User: The target is an ArnR1-like winged helix-turn-helix domain-containing protein from a Candidatus Bathyarchaeota archaeon.

Target sequence: MAVNKSSGNSHRGRLDIISDILEASRRKVRKTQLMYRCNLSFKQVEHYLGFLLERKLLCHVDGDPCTFKITSKGERFLQAYKSLLRLMG

Starting minibinder: DDDDDDDDVTEDDVRRLWRAFRSASSDAELREVRERALAILRRVRHSRDTRIIKRAAAVGFRFAFNAPSALSSEEFDEIFDLALDILA

This is the structural model for those sequences.
Amino acid sequence: MAVNKSSGNSHRGRLDIISDILEASRRKVRKTQLMYRCNLSFKQVEHYLGFLLERKLLCHVDGDPCTFKITSKGERFLQAYKSLLRLMG
Amino acid sequence: DDDDDDDDVTEDDVRRLWRAFRSASSDAELREVRERALAILRRVRHSRDTRIIKRAAAVGFRFAFNAPSALSSEEFDEIFDLALDILA
């Protein structure tokens, strides 16, 4: 019955969650898929999607308000986040 | 070796920024962190120590994403873009 990564969510910081969402959105993805793949509650996913859309790290695709994909700015975030992890550990 | 180091960002400047960020809780404290972060990031490329440049960018990056309400959209984008140019 080891089905979910519940322990991963208990320690993740804000940047870790953002990174997980952006990684999961390299191909177009729906909100419910993000909730499942990133172990996010409905409240959390709405919070992060609102932030990521506002800052243009993520965008809507296919004219569908429930389908998302990483932007080029989001890809640059992921590269910077990897560098940050090496510096700060 | 006798280079003038006026306006150089130092490791102490970055350490003070990090401590101010970690201790900030009021809106006024966060605004001071914002001003200090922007000032450091605009000038840090003049440093000859790449570790200072990268550490300042890392602190600014963490600040922008952990306290976005302290920043206007323009300020967020500025910190984000400066930090990305250094870190990526």

Reply: All structures and binding effects here are computed predictions, not experimental measurements.

User: The first step swaps Phe65Val in the binder's third helix. What happens?

Reply: Phe65 rests against the target's Leu15, Ile18, Phe51, Leu57 and Phe77. Predicted affinity is about unchanged, so the starting design remains the template, the best so far on which each swap is made. Valine reaches only Leu15 of these and keeps a backbone hydrogen bond to target Arg14. The contacts don't explain why the lost packing costs so little.

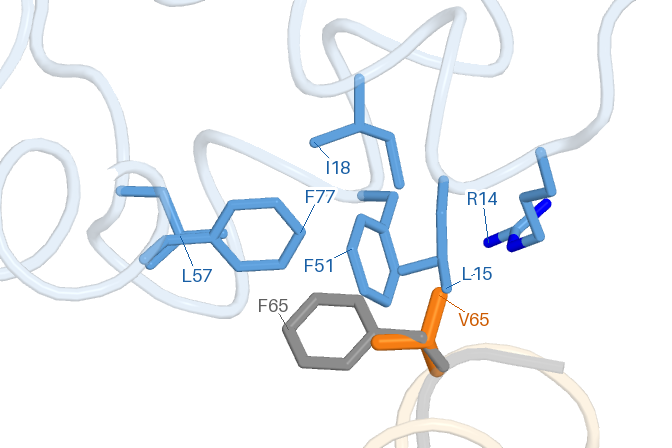
Phe65Val near target Leu15, Phe51 and Phe77, with the old side chain gray, the new one orange and target residues blue. Throughout, dashed lines are the polar contacts of just the one model drawn; the discussion ignores those that don't recur across predictions.

User: What about Phe61Glu, one turn earlier?

Reply: Phe61 lies on the target's Leu15, Phe77, Ala80 and Leu84. The predicted effect is negative, and Phe61 stays. The variant cannot be placed reliably, so its contacts are unknown, but burying a charge in this nonpolar patch is probably costly.

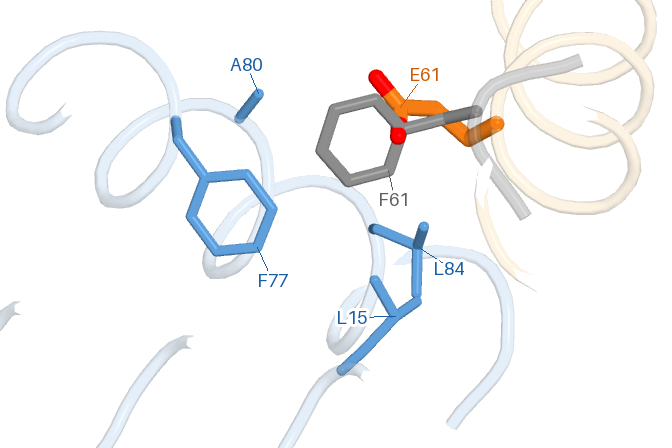
Phe61Glu laid onto the earlier pose, with target Leu15, Phe77, Ala80 and Leu84.

User: And Phe76Tyr, in the binder's fourth helix?

Reply: Phe76 contacts the target's Phe51 and Arg55. Predicted affinity holds level, leaving the template as it is. Tyrosine only grazes Arg55, while binder Ser73 trades a hydrogen bond to Arg55 for one to target Glu54. This region may be able to rearrange at little cost.

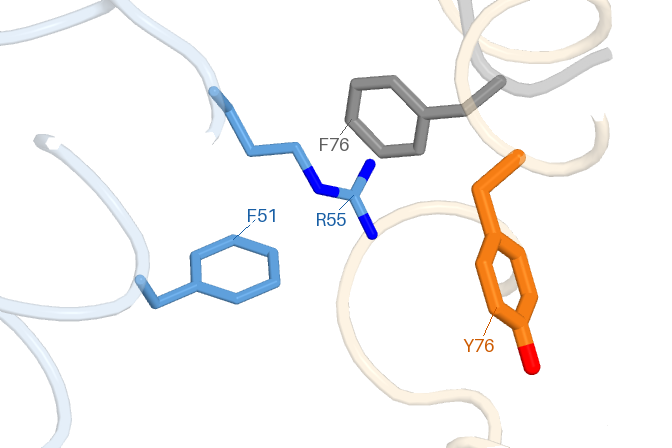
Phe76Tyr beside target Phe51 and Arg55.

User: What does Lys54Arg do in the third helix?

Reply: Lys54 leans on target Leu87. The predicted effect is neutral, and the swap is dropped. Arginine brushes the target's Ser83 and Leu87, and binder Trp18 meets target Met88. One long, positive side chain seems to serve much like the other.

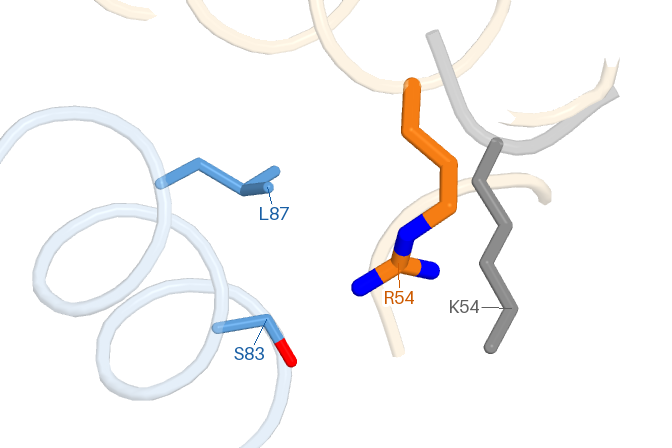
Lys54Arg with target Ser83 and Leu87.

User: How about Leu84Val in the fourth helix?

Reply: The binder's Leu84 sits against target Arg76 and Ala80. Predicted affinity rises sharply, and this becomes the template. Valine touches the same residues, so the contacts don't explain the gain. Perhaps the shorter side chain lets the helix settle more comfortably against the target.

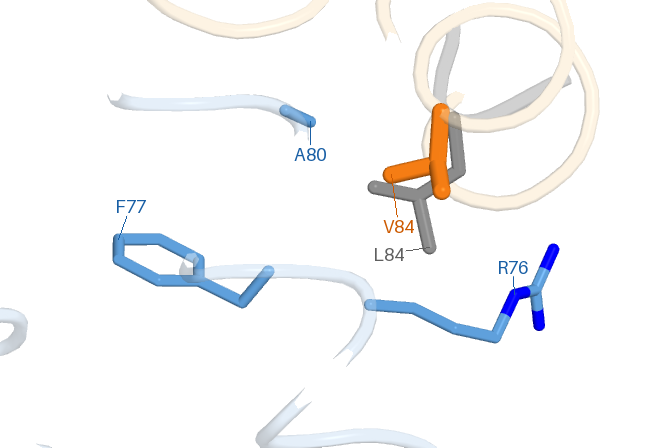
Leu84Val with target Arg76, Phe77 and Ala80.

User: With Val84 in place, what does Ser73Glu do in the same helix?

Reply: Ser73 hydrogen-bonds to target Arg55. Predicted affinity hardly moves, so serine stays. Glutamate lies against Arg55 without forming a salt bridge, which may be why the opposite charges bring no benefit.

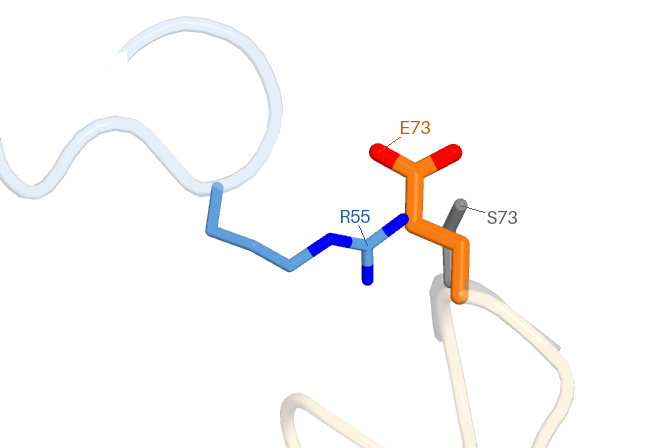
Ser73Glu beside target Arg55.

User: And Asp77Tyr, a turn further along?

Reply: Asp77 forms salt bridges with the target's Arg55 and Lys73. The predicted effect is strongly negative, and the swap is discarded. Tyrosine meets target Phe51 instead, and the binder shifts, taking its Phe61 off target Ala80 and Leu84. Lost charge, added bulk or both could be responsible.

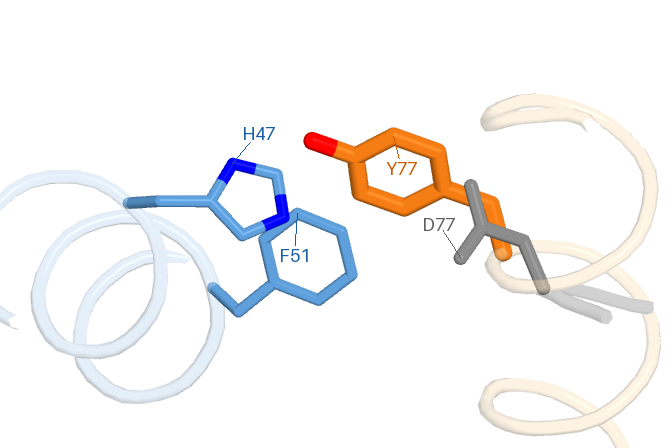
Asp77Tyr near target His47 and Phe51, with the old binder laid onto the new pose.

User: What about Leu87Ala, near the binder's C-terminus?

Reply: This leucine touches the target's Ala80 and Leu84 and makes a backbone hydrogen bond to its Ser83. Predicted affinity is much the same, and the template stands. Alanine preserves all of these contacts, although others rearrange, suggesting that a large side chain is unnecessary here.

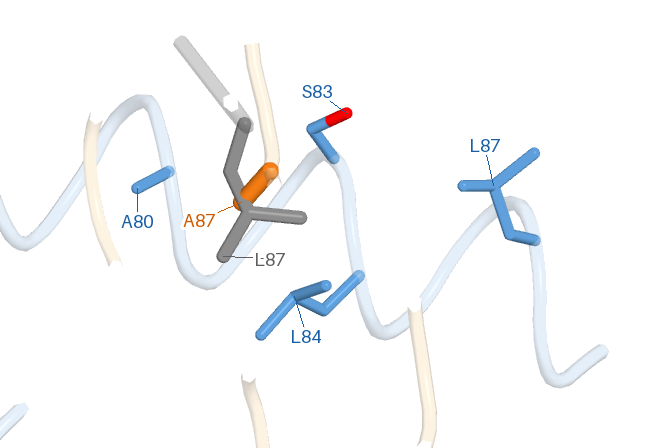
Leu87Ala with target Ala80, Ser83 and Leu84.

User: How does Phe80Glu fare in the fourth helix?

Reply: Phe80 nestles against the target's Leu57, Lys73 and Phe77. Predicted affinity falls, so Phe80 is retained. Glutamate forms a salt bridge with Lys73, but the ring's packing disappears, as do the bridges from binder Asp77 to Lys73 and binder Asp81 to target Arg76. The new charge pair apparently cannot repay those losses.

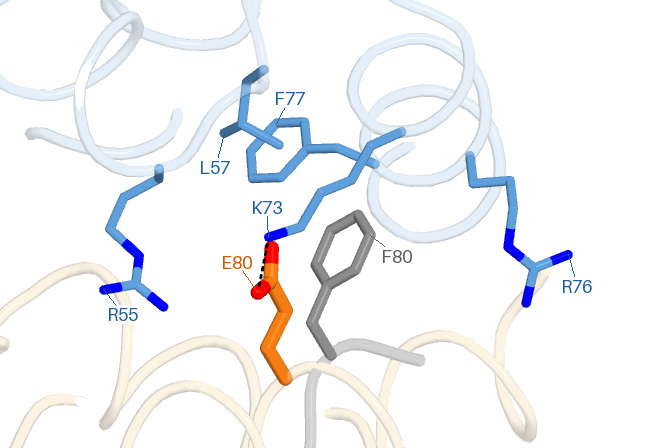
Phe80Glu among target Leu57, Lys73, Arg76 and Phe77.

User: The next step is Phe61His, in the third helix. What follows?

Reply: In this template, Phe61 contacts the target's Leu15, Phe77, Ala80, Tyr81 and Leu84. Predicted affinity falls steeply, and the swap is rejected. Histidine makes only glancing contact with Leu15, and the binder moves, pulling its Phe65 off target Phe51 and Leu57. The ring is probably too polar for this patch.

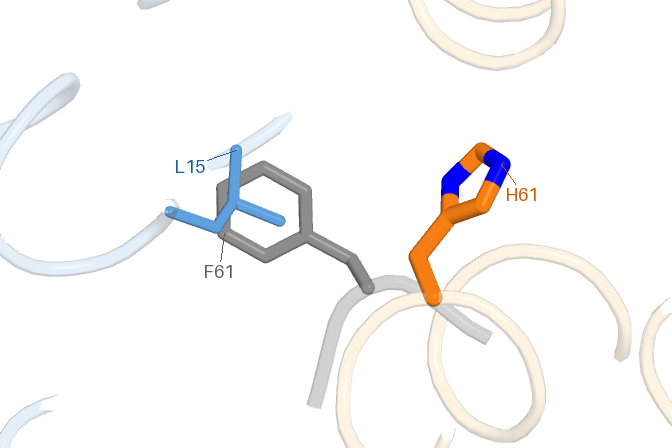
Phe61His near target Leu15, with the old binder laid onto the new pose.

User: And Phe61Met?

Reply: The phenylalanine starts on that same patch. The predicted effect is neutral, so the template is unchanged. Methionine reaches all the same target residues, suggesting that a flexible nonpolar chain can stand in for the ring.

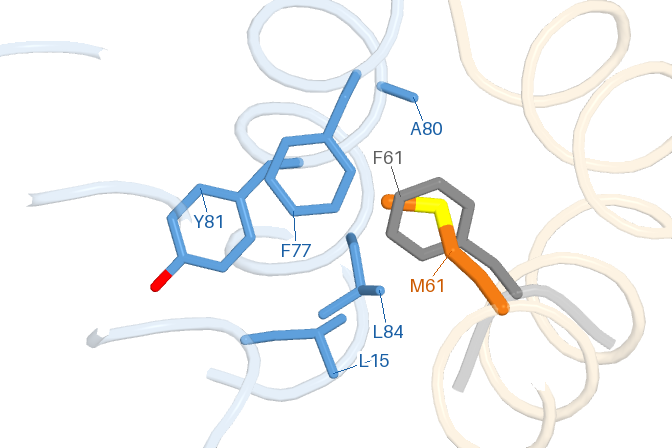
Phe61Met with target Leu15, Phe77, Ala80, Tyr81 and Leu84.

User: What about Phe61Ile?

Reply: Again the ring spans the patch between target Leu15 and Leu84. Predicted affinity stays about level, and Phe61 remains. Isoleucine touches only Leu84. Taken together, the swaps here suggest that nonpolar character matters more than reach or aromaticity.

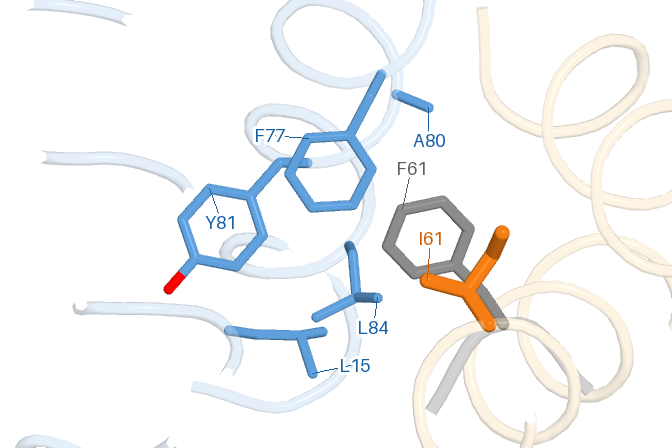
Phe61Ile with target Leu15, Phe77, Ala80, Tyr81 and Leu84.

User: What does Leu87Arg do at the end of the fourth helix?

Reply: Binder Leu87 rests on target Ala80 and Leu84, with its backbone bond to target Ser83. The predicted effect is negative, so leucine stays. Arginine touches Ala80 and Ser83 but loses that bond and the Leu84 contact, and binder Val84 comes off Ala80. A long, charged chain may disturb a fit that alanine preserves.

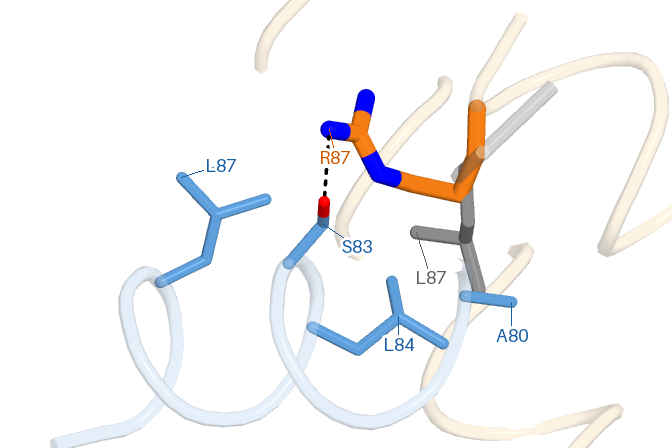
Leu87Arg with target Ala80, Ser83 and Leu84.

User: How about Phe65Ile in the third helix?

Reply: Phe65 covers the target's Leu15, Ile18, Phe51, Leu57 and Phe77. There is little change in predicted affinity, and the swap is not kept. Isoleucine holds on to Leu15, Phe51 and Phe77, keeps the backbone bond to target Arg14 and now leans on that residue too, which seems to suffice.

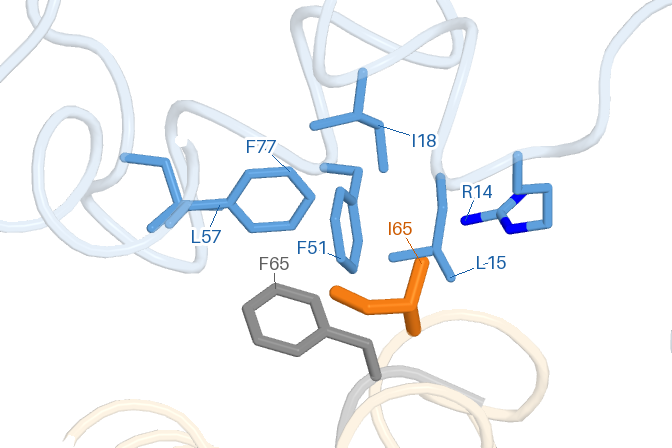
Phe65Ile with target Arg14, Leu15, Phe51 and Phe77.

User: And Phe80Leu in the fourth helix?

Reply: Phe80 lies against the target's Leu57, Lys73 and Phe77. Predicted affinity falls by a large margin, so the ring stays. Leucine still meets Lys73 and Phe77 but misses Leu57. Being nonpolar seems insufficient here, and the ring's reach or flat shape probably matters.

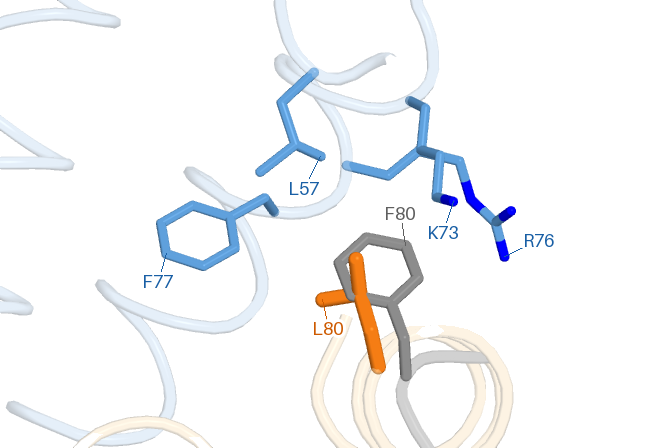
Phe80Leu among target Leu57, Lys73 and Phe77.

User: What happens with Lys54Gly in the third helix?

Reply: Lys54 rests on target Leu87. The predicted effect is positive, and the template now carries Gly54 along with Val84. Glycine lightly touches the target's Leu84, Leu87 and Met88. The binder's loop residues Leu71 and Ser72 gain backbone hydrogen bonds to target Arg55, while its Ser73 loses its bond there and its Phe61 leaves target Leu84. Removing the side chain may allow a reseating that neither lysine nor arginine permits.

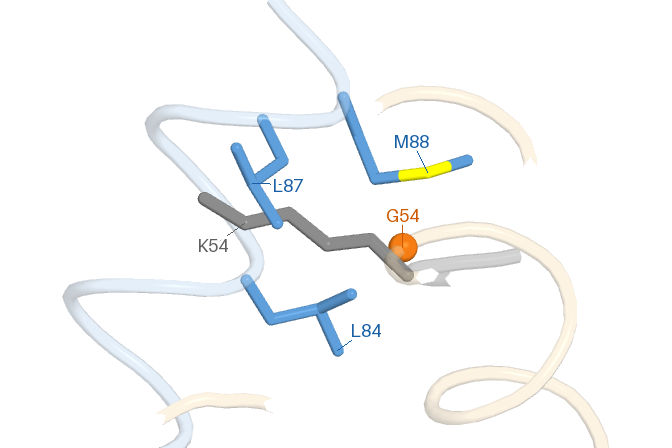
Lys54Gly near target Leu84, Leu87 and Met88, with the old binder laid onto the new pose.

User: What does Phe65Ile do on this template?

Reply: Phe65 still covers the target's Leu15, Ile18, Phe51, Leu57 and Phe77, now without the backbone bond to Arg14. Predicted affinity falls sharply, and Phe65 is kept. Isoleucine contacts Arg14, Leu15, Ile18 and Phe51 but misses Leu57 and Phe77, and the loop's new bonds to target Arg55 vanish. Since this swap is neutral with Lys54, the Gly54 arrangement appears to rely more on the full ring.

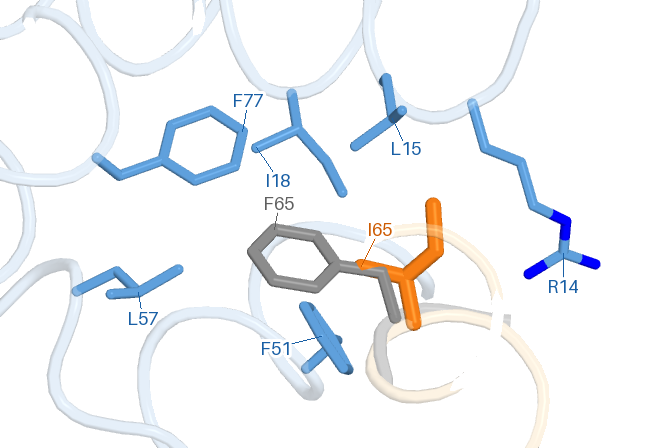
Phe65Ile with target Arg14, Leu15, Ile18, Phe51, Leu57 and Phe77.

User: Which design is best overall?

Reply: The template with Leu84Val and Lys54Gly is predicted to bind far better than the start, and its interface is modelled with confidence.

Final sequence: DDDDDDDDVTEDDVRRLWRAFRSASSDAELREVRERALAILRRVRHSRDTRIIGRAAAVGFRFAFNAPSALSSEEFDEIFDLAVDILA

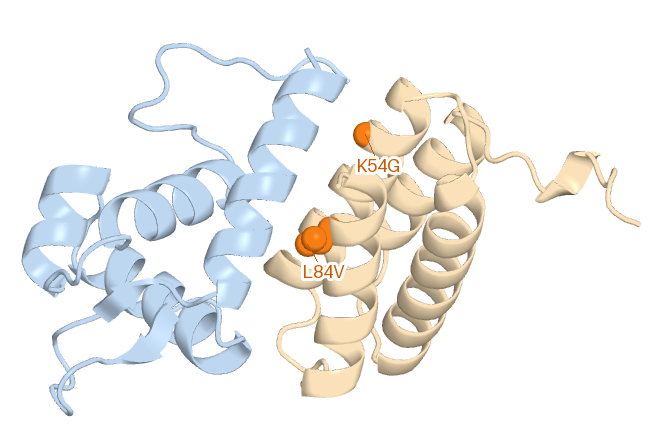
The whole final complex, with the target pale blue, the binder pale orange and the changes Lys54Gly and Leu84Val as orange spheres.

User: What does this target want from a binder?

Reply: The predictions favor a nonpolar core on the binder's third and fourth helices. Position 61 needs a hydrophobic side chain facing target Leu15, Phe77 and Ala80, with phenylalanine, methionine and isoleucine comparable while Lys54 is present. Position 80 favors phenylalanine reaching target Leu57. Phenylalanine is also safest at 65, where tolerance of a smaller residue depends on the rest of the design.

Beside that core, the predictions favor less bulk, with valine at 84 and glycine at 54. In the best model, binder Asp77 and Asp81 pair with target Lys73 and Arg76, and the loop backbone engages target Arg55. The predictions argue against glutamate or histidine at 61, glutamate or leucine at 80, tyrosine at 77, arginine at 87, and isoleucine at 65 alongside Gly54.